Researcher: How does a nanobody grip a surface where greasy side chains, charges and exposed loop backbone lie close together? That is the problem posed by this site on holo-[acyl-carrier-protein] synthase from Sutterellaceae.

The target sequence is: MIRGIGCDVVEVSRVADVLGKHGERFVERLLTENERPLYRKRKALGDSHALAFVASRWAVKEAVSKALGTGIAEDVTFQSMEVMHNAKGAPLMLFKDPLKERLMQEGLFVHVSITDEKSVVAAFAVAEQRS

The starting nanobody, numbered sequentially along its chain, is: QVQLVESGGGLVQAGGTLKLSCAASGSSISSLNMAWYRQAPGKQRELVASISSYDRTKYADSVKGRFTISKDNAENTLYLRMNSLKPEDTAVYYCKAKEPRLPVSEPYWGQGTQVTVSS

Structure prediction before any mutation:
């Protein structure tokens, strides 16, 4: 049963603006410690890769927070959500406690999709309650 | 820049009712996570009630069933209706706002309004 859906769109230029204003503090607040090495690899490839990476993580975490029905609030924080990849390169959503435990107790599973076009990243999330 | 001004505090007898207001300017409260905190003398500031930008509410156990948090988006004002007041509710009450969608946002705080509940 679908419990919620969310979507979000992030312009790459908006990421550039926020990084210009707040510097690496923005990245540290947005990304978990496990995500930061992935960001650094993209930054080493060039600024456009770094901006796209940040835009994708920002969009996905916003979309997930909407699908969970809270927005970024309570135990749904930028640090309690983590986007990694499996061996085939597909996105893998991970959650940290106490959010992880709550989702397990509620039987909630979150599915995400990410797409980009030129200067925009779009993310979608579906929160599914399994019966 | 968000500015918050609390009002509606005062002296009230135990069992009484007060309604606190927090007038916001500089941003629409519909997009913010909002909360009421209180600080009694010699204590740390504690959460009383919160309302997210998705209108989800949360209450401290000590106030559940007695207090109600609400927003009026047209007036850009946050409210706290306090019923069945107890002397333990005596504190300075603070309005808090935070932009949930910006990781680097810092919370905004009002100056507070005093609530004193006499026995």
């Amino acid at each position: 049963m679908i419990r919620g859906i969310g979507c979000d769109v992030v312009e790459v230029s908006r990421v550039a603006d926020v990084l210009g204003k707040h510097g690496e503090r923005f990245v540290e607040r947005l990304l978990t410690e496990n995500e930061r090495p992935l960001y650094r690899k993209r930054k080493a490839l060039g600024d456009s890769h770094a901006l796209a990476f940040v835009a994708s993580r920002w969009a996905v975490k916003e979309a997930v927070s909407k699908a969970l029905g809270t927005g970024i609030a309570e135990d749904v924080t930028f640090q309690s959500m983590e986007v990694m990849h499996n061996a085939k390169g597909a996105p893998l959503m991970l959650f940290k406690d106490p959010l992880k435990e709550r989702l397990m107790q509620e039987g909630l599973f979150v599915h995400v999709s990410i797409t980009d076009e030129k200067s925009v990243v779009a993310a979608f999330a579906v929160a599914e309650q399994r019966s | 820049q968000v500015q918050l001004v609390e009002s509606g505090g005062g002296l009230v007898q135990a069992g009484g009712t007060l309604k606190l207001s927090c007038a916001a300017s500089g941003s629409s409260i519909s997009s913010l996570n909002m909360a009421w905190y209180r600080q009694a003398p010699g204590k740390q500031r504690e959460l009383v009630a919160s309302i997210s930008s998705y209108d989800r509410t949360k209450y401290a156990d000590s106030v559940k069933g007695r207090f109600t948090i609400s927003k009026d988006n047209a007036e850009n004002t946050l409210y706290l209706r306090m019923n069945s007041l107890k002397p333990e509710d005596t504190a300075v009450y603070y309005c808090k706002a935070k932009e949930p969608r910006l990781p680097v946002s810092e919370p905004y705080w009002g100056q507070g309004t005093q609530v004193t509940v006499s026995s």

Modeller: All structures and binding effects here are computed, not measured. The nanobody's CDR3 lies against the target's helices, while CDR1 and CDR2 meet the target loop from G69 to E74. Each variant mutates the template, meaning the best nanobody so far.

Researcher: In CDR1, N33 hydrogen-bonds to the backbone of target I72; in CDR2, S52 grazes target T70 and A73. Is N33->A with S52->T predicted to bind better, worse or the same?

Modeller: Far worse, with no reliable bound structure. Alanine cannot make that side-chain hydrogen bond, a plausible cause, though the two mutations are not separated.

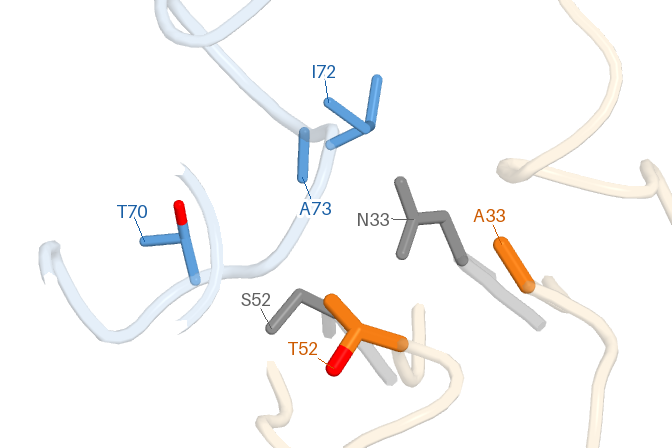
S52->T and N33->A by target T70, I72 and A73, with old side chains gray, new ones orange and target residues blue. These views use one predicted model apiece and draw its polar contacts as dashes; the text counts only contacts that most of the models share.

Researcher: In CDR3, L102 rests on target V18, F26 and W58, and E106 forms salt bridges with target R25 and R29. Would L102->Y with E106->Y weaken or strengthen predicted binding?

Modeller: Weaken it. Y102 gains a hydrogen bond to target H22 but leaves F26, and Y106 touches and hydrogen-bonds to R25. These contacts probably cannot repay the lost salt bridges.

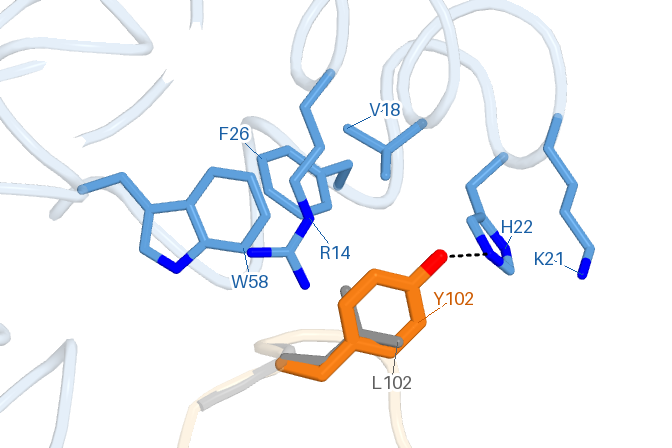
L102->Y among target V18, H22, F26 and W58.

Researcher: In CDR2, Y54 lies against target K66, G69, T70 and G71. In CDR3, R101 pairs with target D8 and E62, near positive R14 and K66. Where does Y54->L with R101->Y land against the template?

Modeller: Far above it in predicted binding, so this becomes the template. L54 keeps the same neighbours. Y101 retains a backbone hydrogen bond to target W58 and packs against E62, G71 and I72. Nanobody S52 gains a hydrogen bond to the target's T70 backbone, while R56 loses its salt bridge to target E74. Added packing and less charge repulsion may explain the gain.

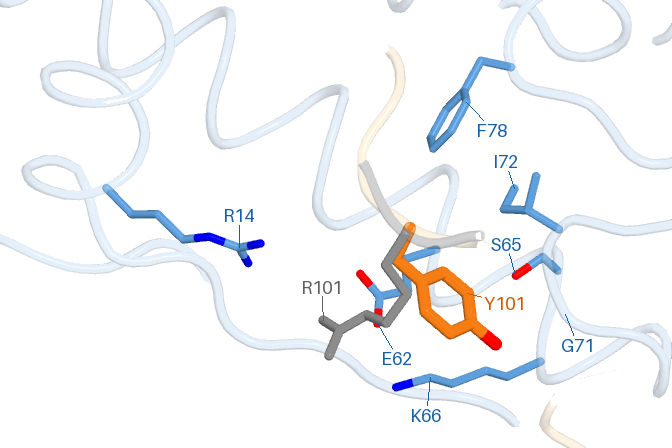
R101->Y among target R14, E62, K66, G71 and I72.

Researcher: In CDR2, S50 has no steady contact, and S52 has that hydrogen bond. True or false: S50->R with S52->T weakens predicted binding.

Modeller: False, it strengthens it, and both carry forward. R50 forms a salt bridge with target E74, and T52 keeps the hydrogen bond while packing on T70. Either could help, outweighing L54's lost contact with target G69 and G71.

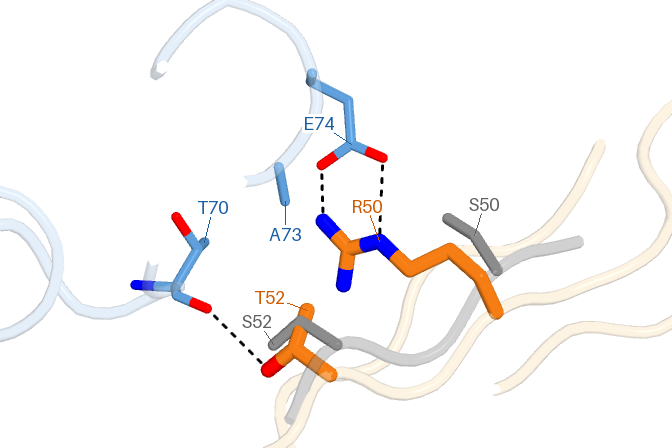
S52->T and S50->R beside target T70, A73 and E74.

Researcher: L54 now touches target K66 and T70, and Y101 touches target E62, K66, G71 and I72. Is L54->K with Y101->T better, worse or the same?

Modeller: Far worse in the prediction, with no dependable placement. Lysine may repel K66, and threonine offers much less surface than the ring.

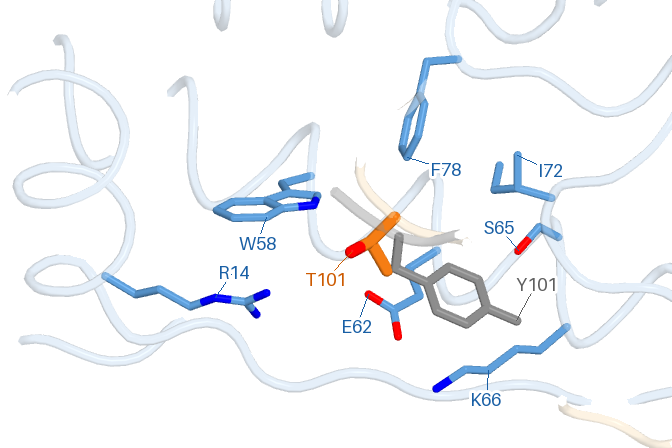
Y101->T near target E62, K66 and I72, with the variant overlaid on the template's pose.

Researcher: Would Y101->R alone, giving up that ring's packing, hurt or help?

Modeller: It hurts predicted binding. The salt bridges to target D8 and E62 return, but packing on K66, G71 and I72 disappears, and L102 leaves target W58. This single mutation suggests that the ring's fit is worth more than those charge pairs.

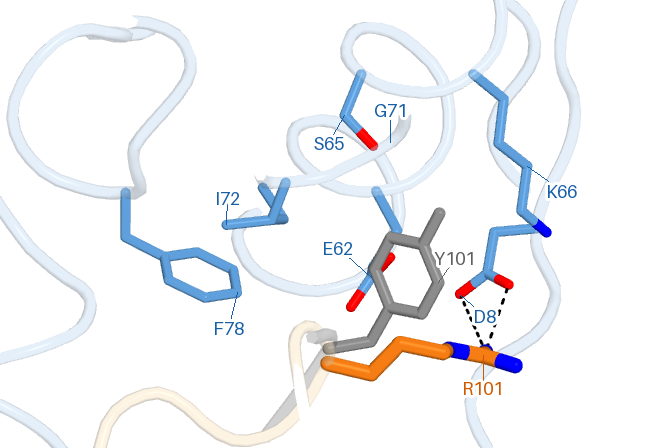
Y101->R among target D8, E62, K66, G71 and I72.

Researcher: T52 holds target T70, and L102 touches target V18 and W58. Where does T52->N with L102->G land?

Modeller: Far below the template, with no convincing complex predicted. Glycine removes a hydrophobic side chain and may loosen CDR3, while asparagine may fit poorly against T70.

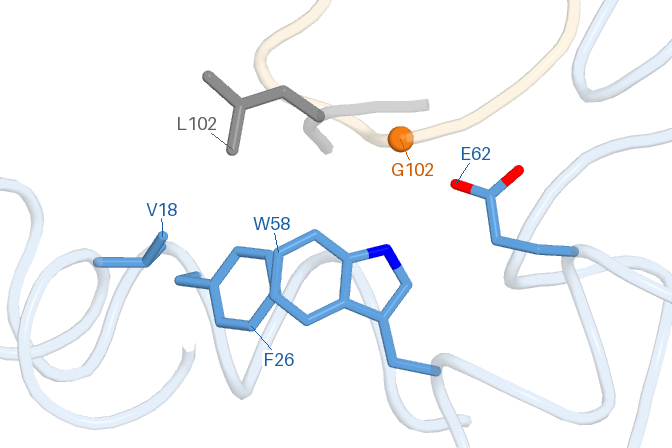
L102->G near target V18, F26, W58 and E62.

Researcher: Y101 spans target E62 to I72, and L102 sits by target W58. True or false: Y101->L with L102->F weakens predicted binding.

Modeller: True, greatly, and the binding position becomes uncertain. Both replacements are hydrophobic, so shape probably matters as well as greasiness.

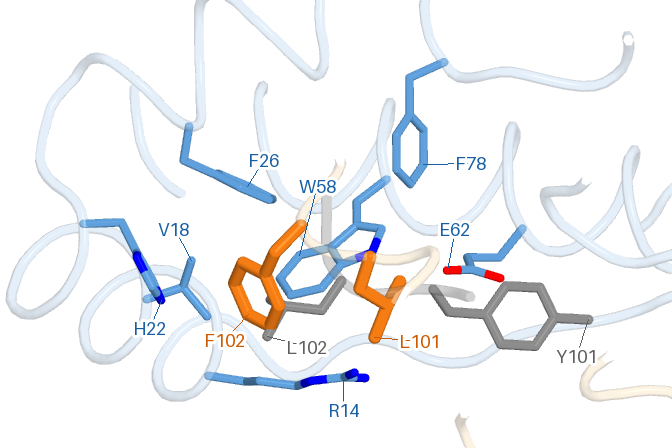
Y101->L and L102->F among target V18, F26, W58 and E62.

Researcher: R50 pairs with target E74, and V104 in CDR3 nestles against target H22, R25 and F26. Is R50->Q with V104->L better, worse or the same?

Modeller: Predicted binding is far worse, without a trustworthy pose. Glutamine cannot form the salt bridge, and the longer leucine may crowd the helix.

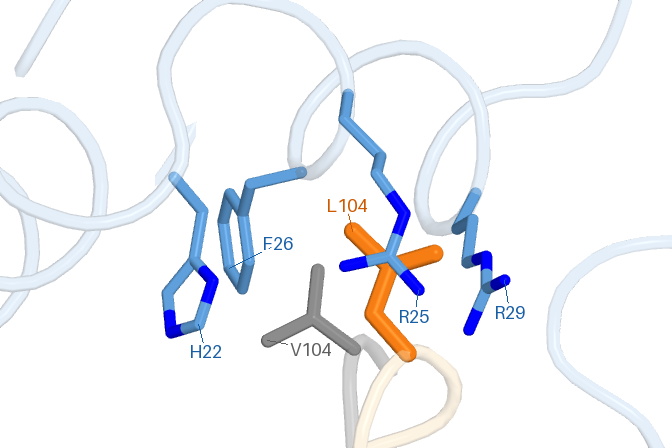
V104->L near target H22, R25 and F26, with the variant overlaid on the template's pose.

Researcher: R56 in CDR2 lies on target G69 and T70, while P100 in CDR3 only brushes target I72 and F78. Would R56->K with P100->F hurt or help?

Modeller: It hurts badly in the model, leaving no settled complex. The old contacts explain little, though proline may brace the loop where a bulky ring cannot fit.

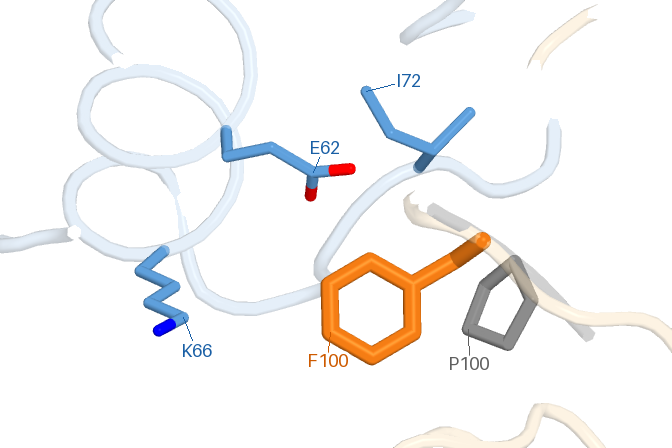
P100->F near target E62, K66 and I72.

Researcher: Where does R50->V with L54->Y land, altering the partners of target E74 and of K66 and T70?

Modeller: Far below the template in predicted binding. V50 hardly reaches E74, Y54 touches K66 and G69, and T52 loses its hydrogen bond to target T70. The hold on this loop seems weakened at both ends.

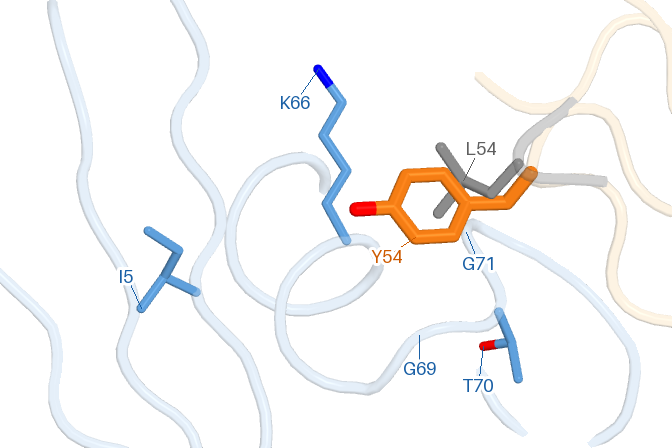
L54->Y beside target K66, G69, T70 and G71.

Researcher: N33 bonds to the target's I72 backbone, and Y101 packs on target E62 and I72. True or false: N33->H with Y101->E weakens predicted binding.

Modeller: True, severely, with no credible docking. Glutamate would face negative E62, and histidine may not reproduce asparagine's hydrogen-bond geometry.

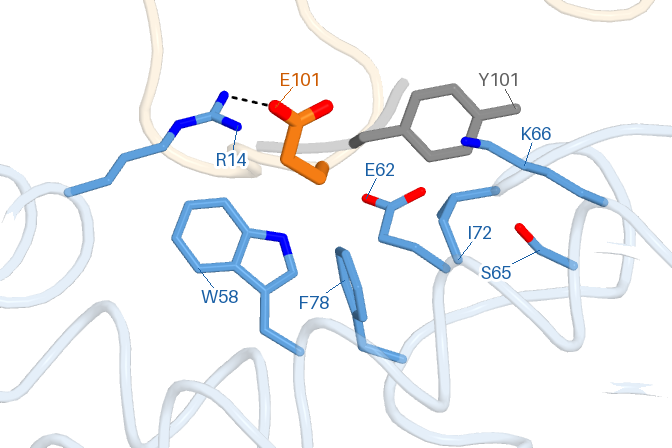
Y101->E among target R14, E62, K66 and I72.

Researcher: In CDR3, P103 touches target F26, R29, L30, W58 and F78, and its backbone bonds to R29, which S105 skims. Is P103->I with S105->T better, worse or the same?

Modeller: Far worse, and the prediction finds no firm pose. Proline's compact ring probably both fills this hydrophobic hollow and shapes the loop, though S105->T could share the blame.

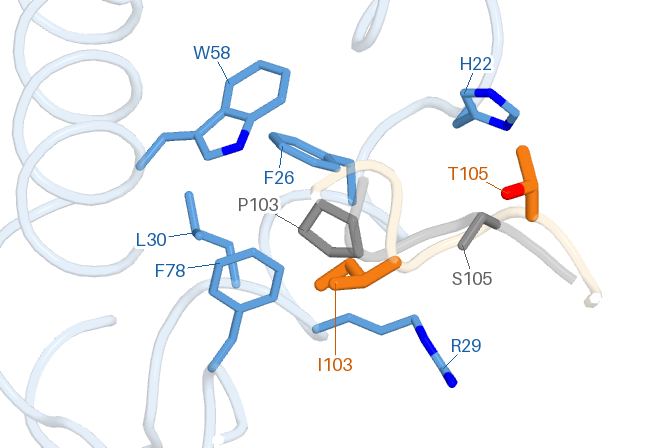
P103->I and S105->T near target F26, R29, L30, W58 and F78.

Researcher: L54 and Y101 both touch target K66. Would L54->Y with Y101->R hurt or help?

Modeller: It hurts predicted binding greatly. Y54 touches target K66, T70 and G71, and R101 regains its salt bridges, but T52 loses its hydrogen bond. The drop exceeds that of Y101->R alone, and both variants restoring Y54 lose this bond, suggesting that tyrosine disturbs CDR2's seating.

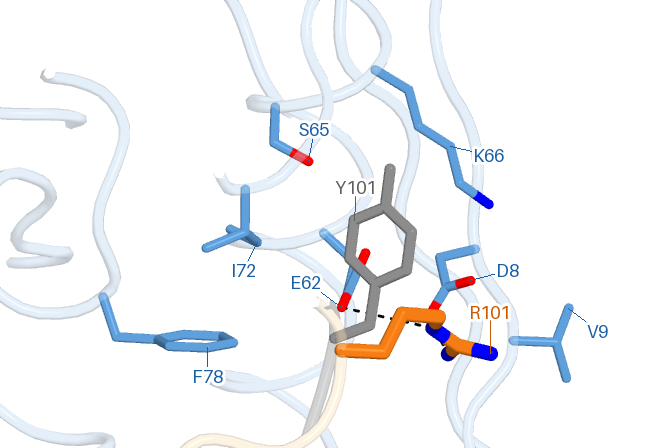
Y101->R near target D8, E62, K66 and I72.

Researcher: L54 meets target K66 and T70; V104 meets target H22, R25 and F26. Where does L54->H with V104->Y land?

Modeller: Far below the template, with no secure arrangement predicted. Either ring may be too awkward for a space that suits a branched aliphatic side chain.

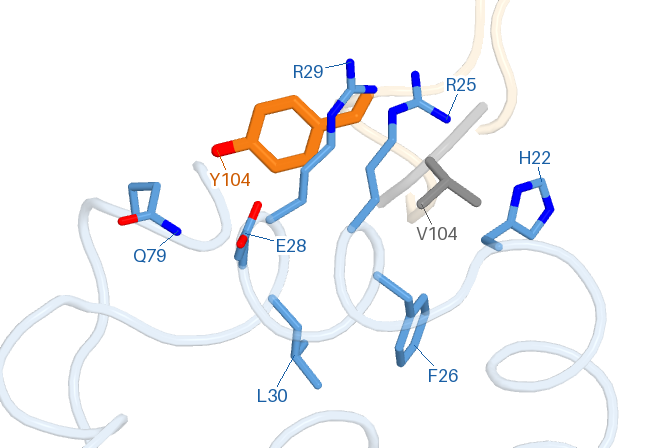
V104->Y near target H22, R25, F26 and R29, with the variant overlaid on the template's pose.

Researcher: P100 is barely in reach of target I72 and F78, and V104 lies on the helix bearing target H22. True or false: P100->G with V104->T weakens predicted binding.

Modeller: True. G100 remains peripheral, and T104 keeps valine's contacts while adding a hydrogen bond to H22. However, Y101 loses its packing on target E62, G71 and I72, perhaps because glycine relaxes the loop beside it.

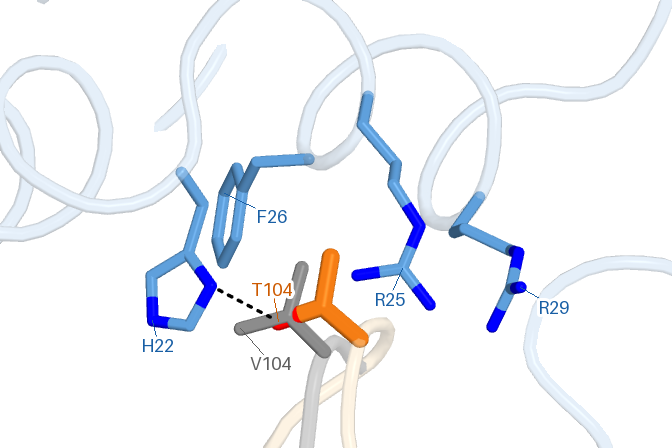
V104->T among target H22, R25, F26 and R29.

Researcher: R56 rests on target G69 and T70. Is R56->N better, worse or the same?

Modeller: Better in the prediction, so it joins the template. N56 touches only T70, and the contacts do not explain the gain. Possibly a long, charged side chain is a burden here without a salt-bridge partner.

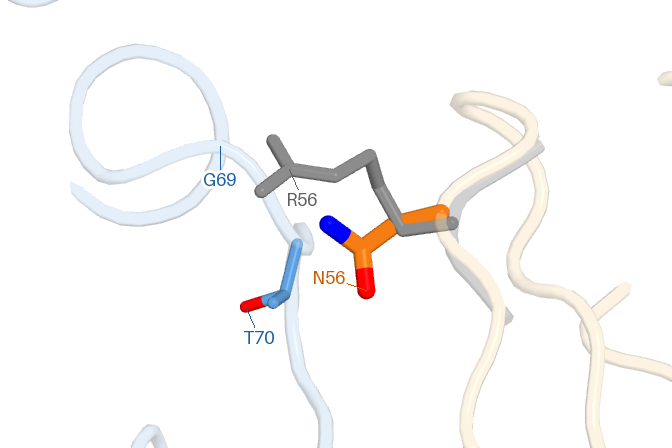
R56->N beside target G69 and T70.

Researcher: L54 still touches target K66 and T70, and Y101 reaches from target E62 to I72. Would L54->R with Y101->T hurt or help?

Modeller: It hurts predicted binding sharply. R54 touches only K66, a like charge. T101 keeps E62 and the backbone bond to target W58, but loses K66, G71 and I72. Repulsion and lost packing probably both contribute.

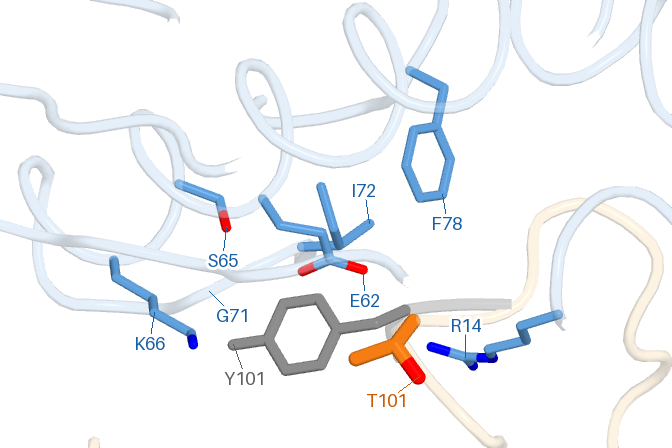
Y101->T among target E62, K66, G71 and I72.

Researcher: Which design comes out best overall?

Modeller: The one carrying S50->R, S52->T, Y54->L, R56->N and R101->Y. It has a confidently modelled interface and is predicted to bind far better than the start.

Its sequence is: QVQLVESGGGLVQAGGTLKLSCAASGSSISSLNMAWYRQAPGKQRELVARITSLDNTKYADSVKGRFTISKDNAENTLYLRMNSLKPEDTAVYYCKAKEPYLPVSEPYWGQGTQVTVSS

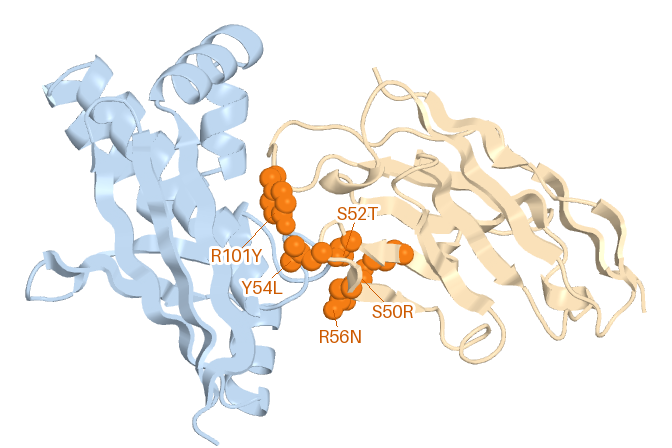
The final complex, with the target pale blue, the nanobody pale orange and side chains that differ from the start as orange spheres.

Researcher: What does this target want from a binder?

Modeller: In CDR3, the predictions favor tyrosine at 101, lying across target E62, K66, G71 and I72. They favor compact hydrophobic residues, L102, P103 and V104, against the patch around target F26 and W58. P100 may brace that stretch, and acidic E106 complements target R25 and R29.

Along the target's loop, they favor hydrogen bonds from N33 and T52 to the backbone of I72 and T70, and positive R50 opposite E74. Leucine suits position 54, and the short, neutral asparagine suits 56.

They disfavor positive charge at 54 or 101, beside target K66, as well as shrinking Y101, enlarging 102 or 104, replacing the prolines, or giving up the salt bridges at 50 and 106. Most of these preferences are inferred from paired mutations; only tyrosine over arginine at 101 and asparagine over arginine at 56 rest on single changes.